# Mutating a nanobody against a cyanobacterial tetratricopeptide repeat protein

The target is a tetratricopeptide repeat protein from Cyanophyceae: AIKINPNYSDAYYNWGNARSTLGDKKGAIEDYSQAIKINPNYSDAYYNWGNARSTLGDKKGAIEDFQKAADLYKKQGKTADYTDAINRVKKLQ

The starting nanobody, numbered sequentially rather than by an antibody scheme, is: QVQLVESGGGSVQAGGSLRLSCAASGSISNIVRLAWFRQAPGKGREGVAVIDGRPFYRDAVKGRFTISQDNAKNTLYLQMNSLKPEDTAMYYCAAQTSSSIGPIGEDDRSMDYWGQGTQVTVSS

Every structure and effect described here comes from computational prediction of the interface, not from measurement.

## Mutant 1: L34M

L34M leaves predicted binding essentially unchanged. Neither leucine nor methionine at this CDR1 position makes a lasting contact with the target, and the starting design remains the running best.

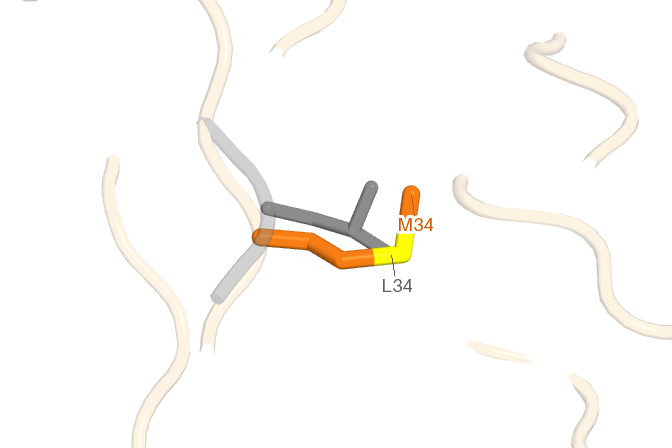
L34M, with no target residue near enough to draw; close-ups show the old side chain in gray, the new one in orange and target residues in blue. Dashes in these pictures mark polar contacts in a single prediction; only those that persist from model to model count as bonds in the text.

## Mutant 2: R33S

R33S is favored by the calculation. Arg33 in CDR1 only grazes target Asn14, and the smaller serine has no persistent partner, so the contacts do not explain the gain. This mutant becomes the running best.

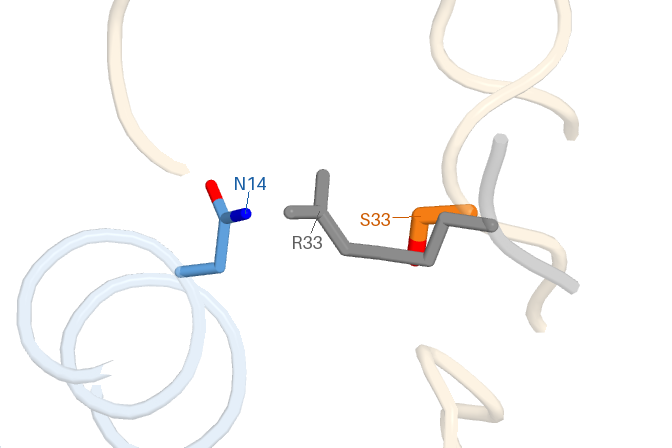
R33S beside target Asn14.

## Mutant 3: I101R and M111K

With I101R and M111K, both in CDR3, predicted affinity is higher. Ile101 merely brushes target Tyr13 and Asp44. Arg101 forms salt bridges with target Asp44 and Asp81, and its backbone hydrogen-bonds to Tyr13 and Asn48. A positive charge plausibly suits this acidic patch, despite target Lys78 nearby. Position 111 has no stable contact before or after.

The nanobody also shifts, bringing its Pro103 against target Asn17 and Ser20 and letting its Glu106 hydrogen-bond to Ser20. The gain cannot be assigned to either mutation alone, and both are carried forward.

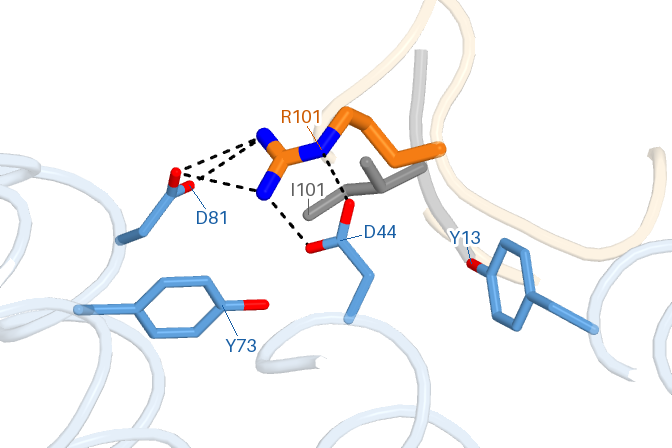
I101R with target Tyr13, Asp44, Tyr73 and Asp81.

## Mutant 4: L34F

The calculation is indifferent to L34F. Like leucine, the larger aromatic side chain finds no steady partner on the target, while binder Phe56 loses its packing against target Arg19. The running best keeps Leu34.

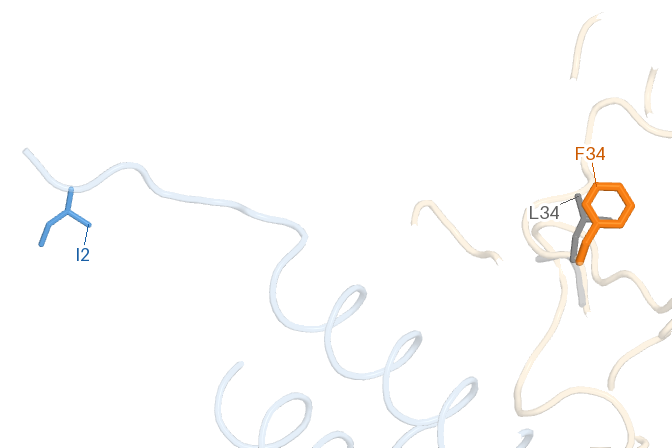
L34F with target Ile2.

## Mutant 5: P55R and D108E

Together, P55R and D108E leave predicted affinity about the same. Position 55 in CDR2 engages the target with neither side chain. In CDR3, Glu108 gives up the salt bridge that Asp108 makes with target Arg88, but also escapes the like charge of target Asp84, so the effects may cancel. Neither mutation is kept.

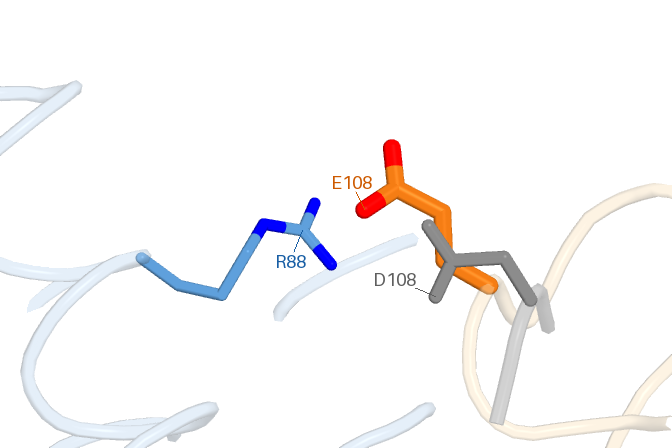
D108E with target Arg88.

## Mutant 6: L34I and P103I

Predicted binding holds level with L34I and P103I. Position 34 again makes no lasting contact. In CDR3, Ile103 preserves proline's packing against target Asn17 and Ser20 and extends it to Thr21, suggesting that another nonpolar residue fits here. Binder Arg109 loses its salt bridge to target Asp44, and the running best stands.

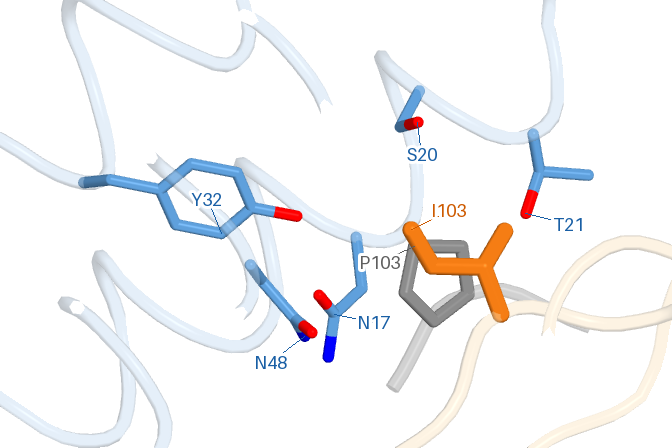
P103I among target Asn17, Ser20, Thr21, Tyr32 and Asn48.

## Mutant 7: S33Y and P103Q

The pair S33Y and P103Q is disfavored by the calculation. Tyr33 scarcely reaches target Asn17. Gln103 trades proline's packing for hydrogen bonds to target Ser20, Tyr32 and Asn51 and contact with Asn48. Binder Arg109 loses target Asp44 and Tyr47, against which binder Arg101 now packs.

The new hydrogen bonds may not repay the cost of stripping water from an amide, although the tyrosine could also be responsible. Both mutations are discarded.

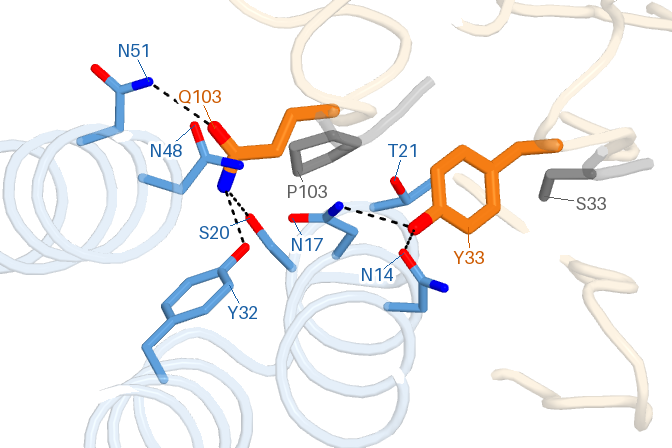
P103Q and S33Y with target residues including Asn17, Ser20, Tyr32, Asn48 and Asn51.

## Mutant 8: R101K and R109K

R101K and R109K make little difference to predicted affinity. Lys101 keeps the backbone hydrogen bonds but loses the salt bridges to target Asp44 and Asp81. Also in CDR3, Lys109 bridges target Asp81 and Asp84 instead of Asp44 and Asp81, and lacks arginine's hydrogen bond to Tyr73. The acidic patch still has a positive partner, which may suffice. The running best retains both arginines.

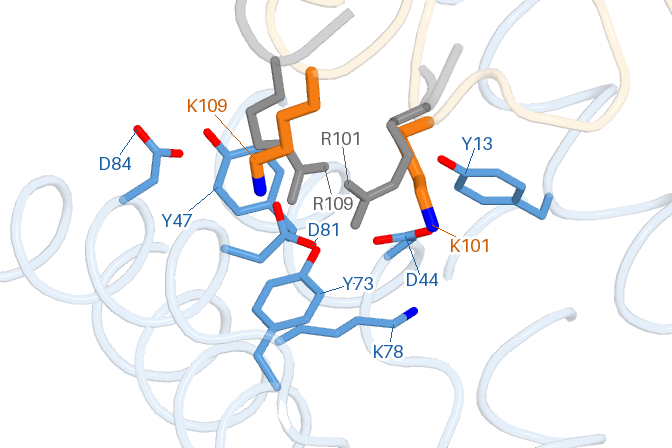
R101K and R109K with target residues including Asp44, Tyr73, Asp81 and Asp84.

## Mutant 9: V32I and P103N

Predicted binding is reduced by V32I and P103N. In CDR1, Ile32 loses valine's faint contact with target Ile2. Asn103 still rests against target Asn17 but now hydrogen-bonds to Ser20. Meanwhile, binder Ile104 loses its backbone hydrogen bond to target Thr21, and binder Arg101 moves a salt bridge from target Asp44 to Asp84.

As with glutamine, an amide at 103 may unsettle the loop, though neither is tested alone. The pair is dropped.

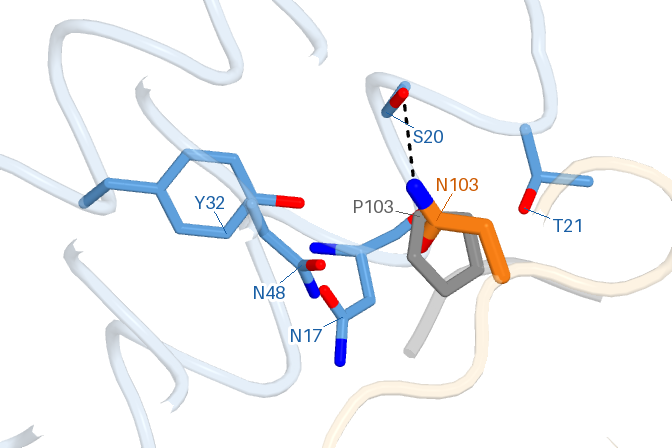
P103N among target Asn17, Ser20, Thr21, Tyr32 and Asn48.

## Mutant 10: G53D and I104F

Combining G53D with I104F improves predicted binding. In CDR2, Gly53 lightly touches target Ile2, whereas Asp53 lightly touches Trp15. In CDR3, Phe104 keeps the backbone hydrogen bond to target Thr21 and adds packing against that residue, while binder Asp108 loses its salt bridge to target Arg88.

A broad ring may cover threonine better than isoleucine does, but the aspartate could contribute too. Both mutations enter the running best.

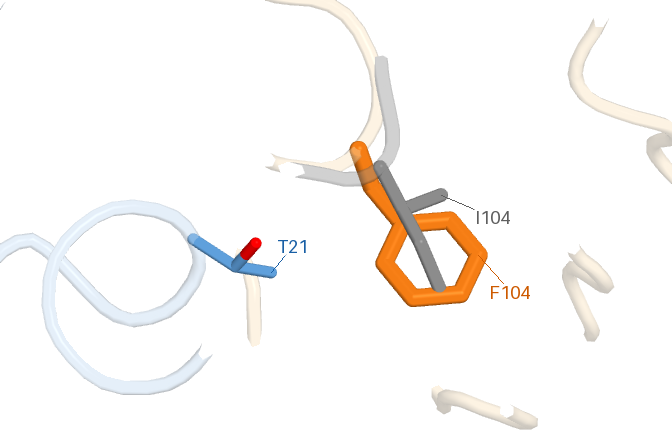
I104F beside target Thr21.

## Mutant 11: R58H

R58H is neither favored nor disfavored by the calculation. Arg58 in CDR2 hydrogen-bonds to the backbone of target Leu22, which the shorter histidine only skims. That bond appears to add little, and the mutation is not adopted.

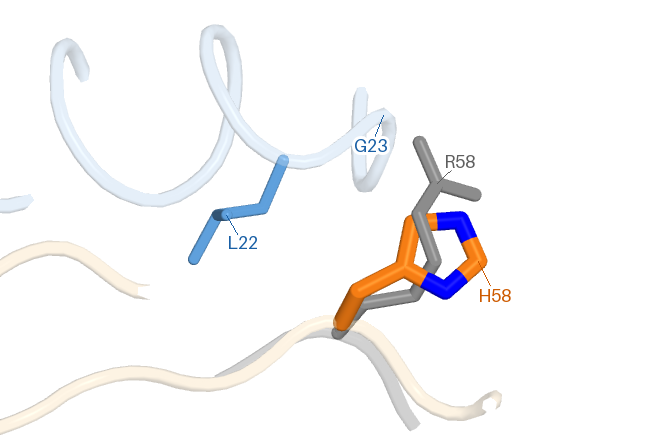
R58H near target Leu22 and Gly23.

## Mutant 12: R101Y and D108Q

Predicted affinity is similar after R101Y and D108Q. Tyr101 lacks arginine's salt bridges and backbone hydrogen bonds, but packs against target Asp44 and hydrogen-bonds to Asp81, perhaps compensating. Position 108 exchanges a marginal contact with target Arg88 for one with Asp84, and binder Asp107 gains packing against target Tyr47. The running best is unaltered.

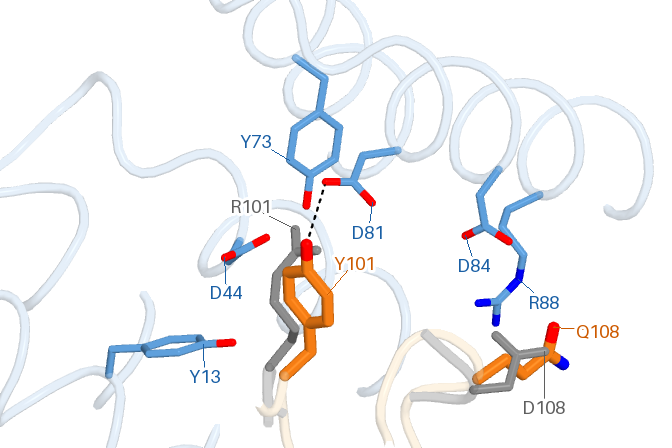
R101Y and D108Q with target residues including Asp44, Asp81, Asp84 and Arg88.

## Mutant 13: R109E

The charge reversal R109E leaves predicted binding about where it was. Glu109 gives up all of arginine's contacts: salt bridges to target Asp44 and Asp81, packing against Tyr47 and a hydrogen bond to Tyr73. However, binder Arg101 picks up target Tyr47 and a salt bridge to Asp84, suggesting that the two arginines overlap in function. Arg109 stays in the running best.

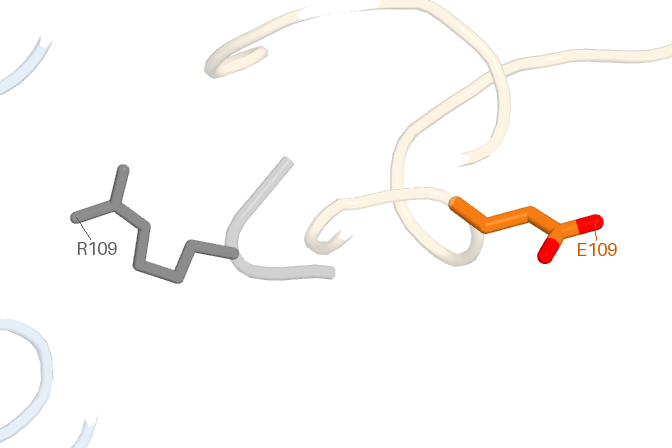
R109E, with the old binder laid onto the new pose and no target residue near enough to draw.

## Mutant 14: R58N

R58N has no appreciable effect on predicted affinity. Like histidine, asparagine loses the hydrogen bond to the backbone of target Leu22 and retains only a glancing contact, again implying that the bond is dispensable. Arg58 is kept.

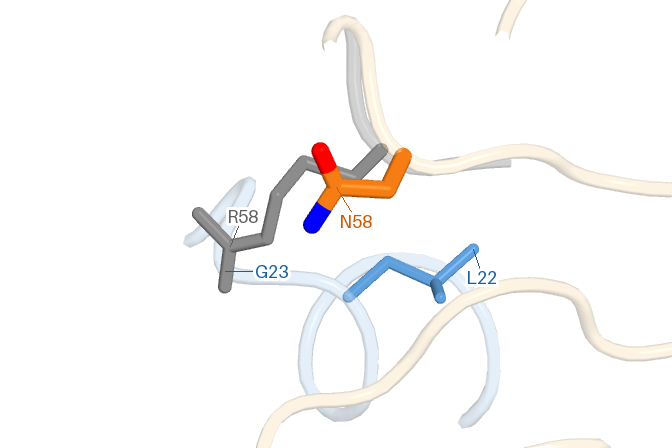
R58N near target Leu22 and Gly23.

## Mutant 15: S33R

The reversion S33R gives higher predicted affinity and becomes the running best. Ser33 has no regular partner, and Arg33 once more just grazes target Asn14. In CDR3, the backbone hydrogen bond to target Tyr13 passes from Arg101 to Gly102, and that from Arg101 to target Asn48 disappears.

These contacts do not explain why the opposite exchange is favored in mutant 2. The preference may depend on the mutations acquired in between, or may reflect variability in the prediction.

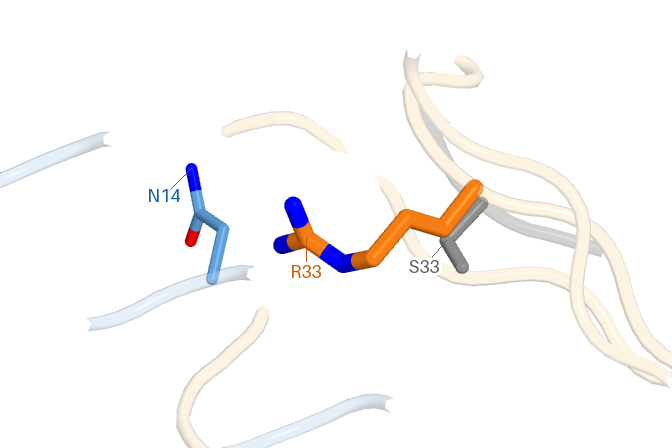
S33R beside target Asn14.

## Mutant 16: Y57T and R109K

With Y57T and R109K, predicted binding is effectively unchanged. Either residue at CDR2 position 57 only brushes target Leu22. Lys109 replaces the salt bridges to target Asp44 and Asp81 with one to Asp84, and lies against Tyr47, Tyr73 and Asp81. This fits the tolerance already seen at 109, and neither mutation is carried forward.

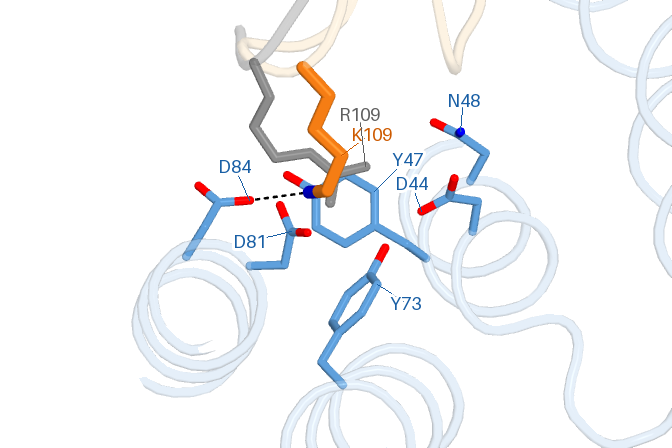
R109K with target Asp44, Tyr47, Asn48, Tyr73, Asp81 and Asp84.

## Mutant 17: G102L

Predicted affinity is much lower with G102L. The backbone hydrogen bond to target Tyr13 returns from Gly102 to binder Arg101, and Leu102 makes only tenuous contact with target Tyr13, Asn17, Tyr47 and Asn48. Binder Arg109 loses target Asp44, Tyr47 and Tyr73 while gaining a salt bridge to Asp84.

Because R109E sheds those contacts without penalty, the likelier cause is that the loop needs glycine's small size or backbone freedom. The mutation is rejected.

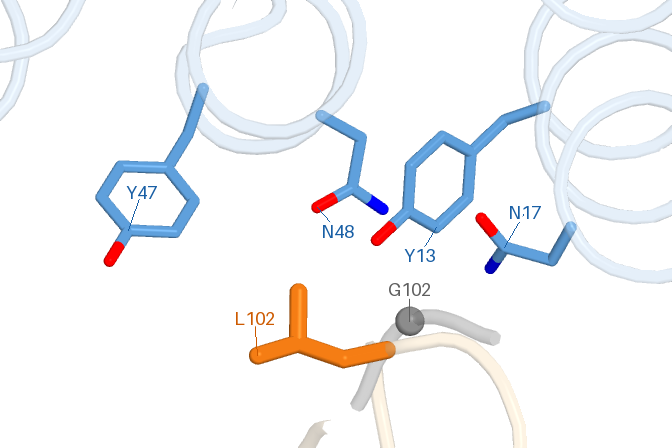
G102L among target Tyr13, Asn17, Tyr47 and Asn48.

## The final design: G53D, I101R, I104F and M111K

The best design overall is mutant 15: QVQLVESGGGSVQAGGSLRLSCAASGSISNIVRLAWFRQAPGKGREGVAVIDDRPFYRDAVKGRFTISQDNAKNTLYLQMNSLKPEDTAMYYCAAQTSSSRGPFGEDDRSKDYWGQGTQVTVSS

Its predicted binding is greatly improved over the start, and its interface is modelled with confidence.

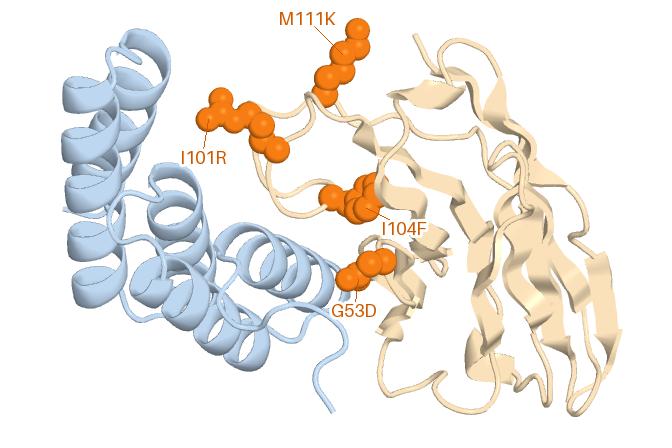
The final complex, with the target in pale blue, the binder in pale orange and side chains that differ from the start as orange spheres.

## What this target wants from a binder

The predictions favor a CDR3 that lies closely against the target's helices. Binder Gly102 hydrogen-bonds to target Tyr13, Pro103 rests on target Asn17, Ser20 and Asn48, and Phe104 covers target Thr21. Glycine at 102, a nonpolar residue at 103 and possibly an aromatic ring at 104 suit this surface. Nearby, binder Glu106 pairs with target Ser20 and Lys25.

Binder Arg101 and Arg109 meet the target's acidic Asp44 and Asp81. Either arginine can be replaced, but every tolerated replacement leaves a positive residue at one of these positions or both.

Binder Phe37, Val50 and Phe56 supply hydrophobic packing along the target helix from Trp15 to Leu22, and binder Asp53 hydrogen-bonds to target Trp15. Binder positions 34 and 58 tolerate the substitutions tried, while 33 shows no consistent preference.

The calculations argue most strongly against bulk at binder position 102 and, more tentatively, against polar amides at 103, even when they add hydrogen bonds.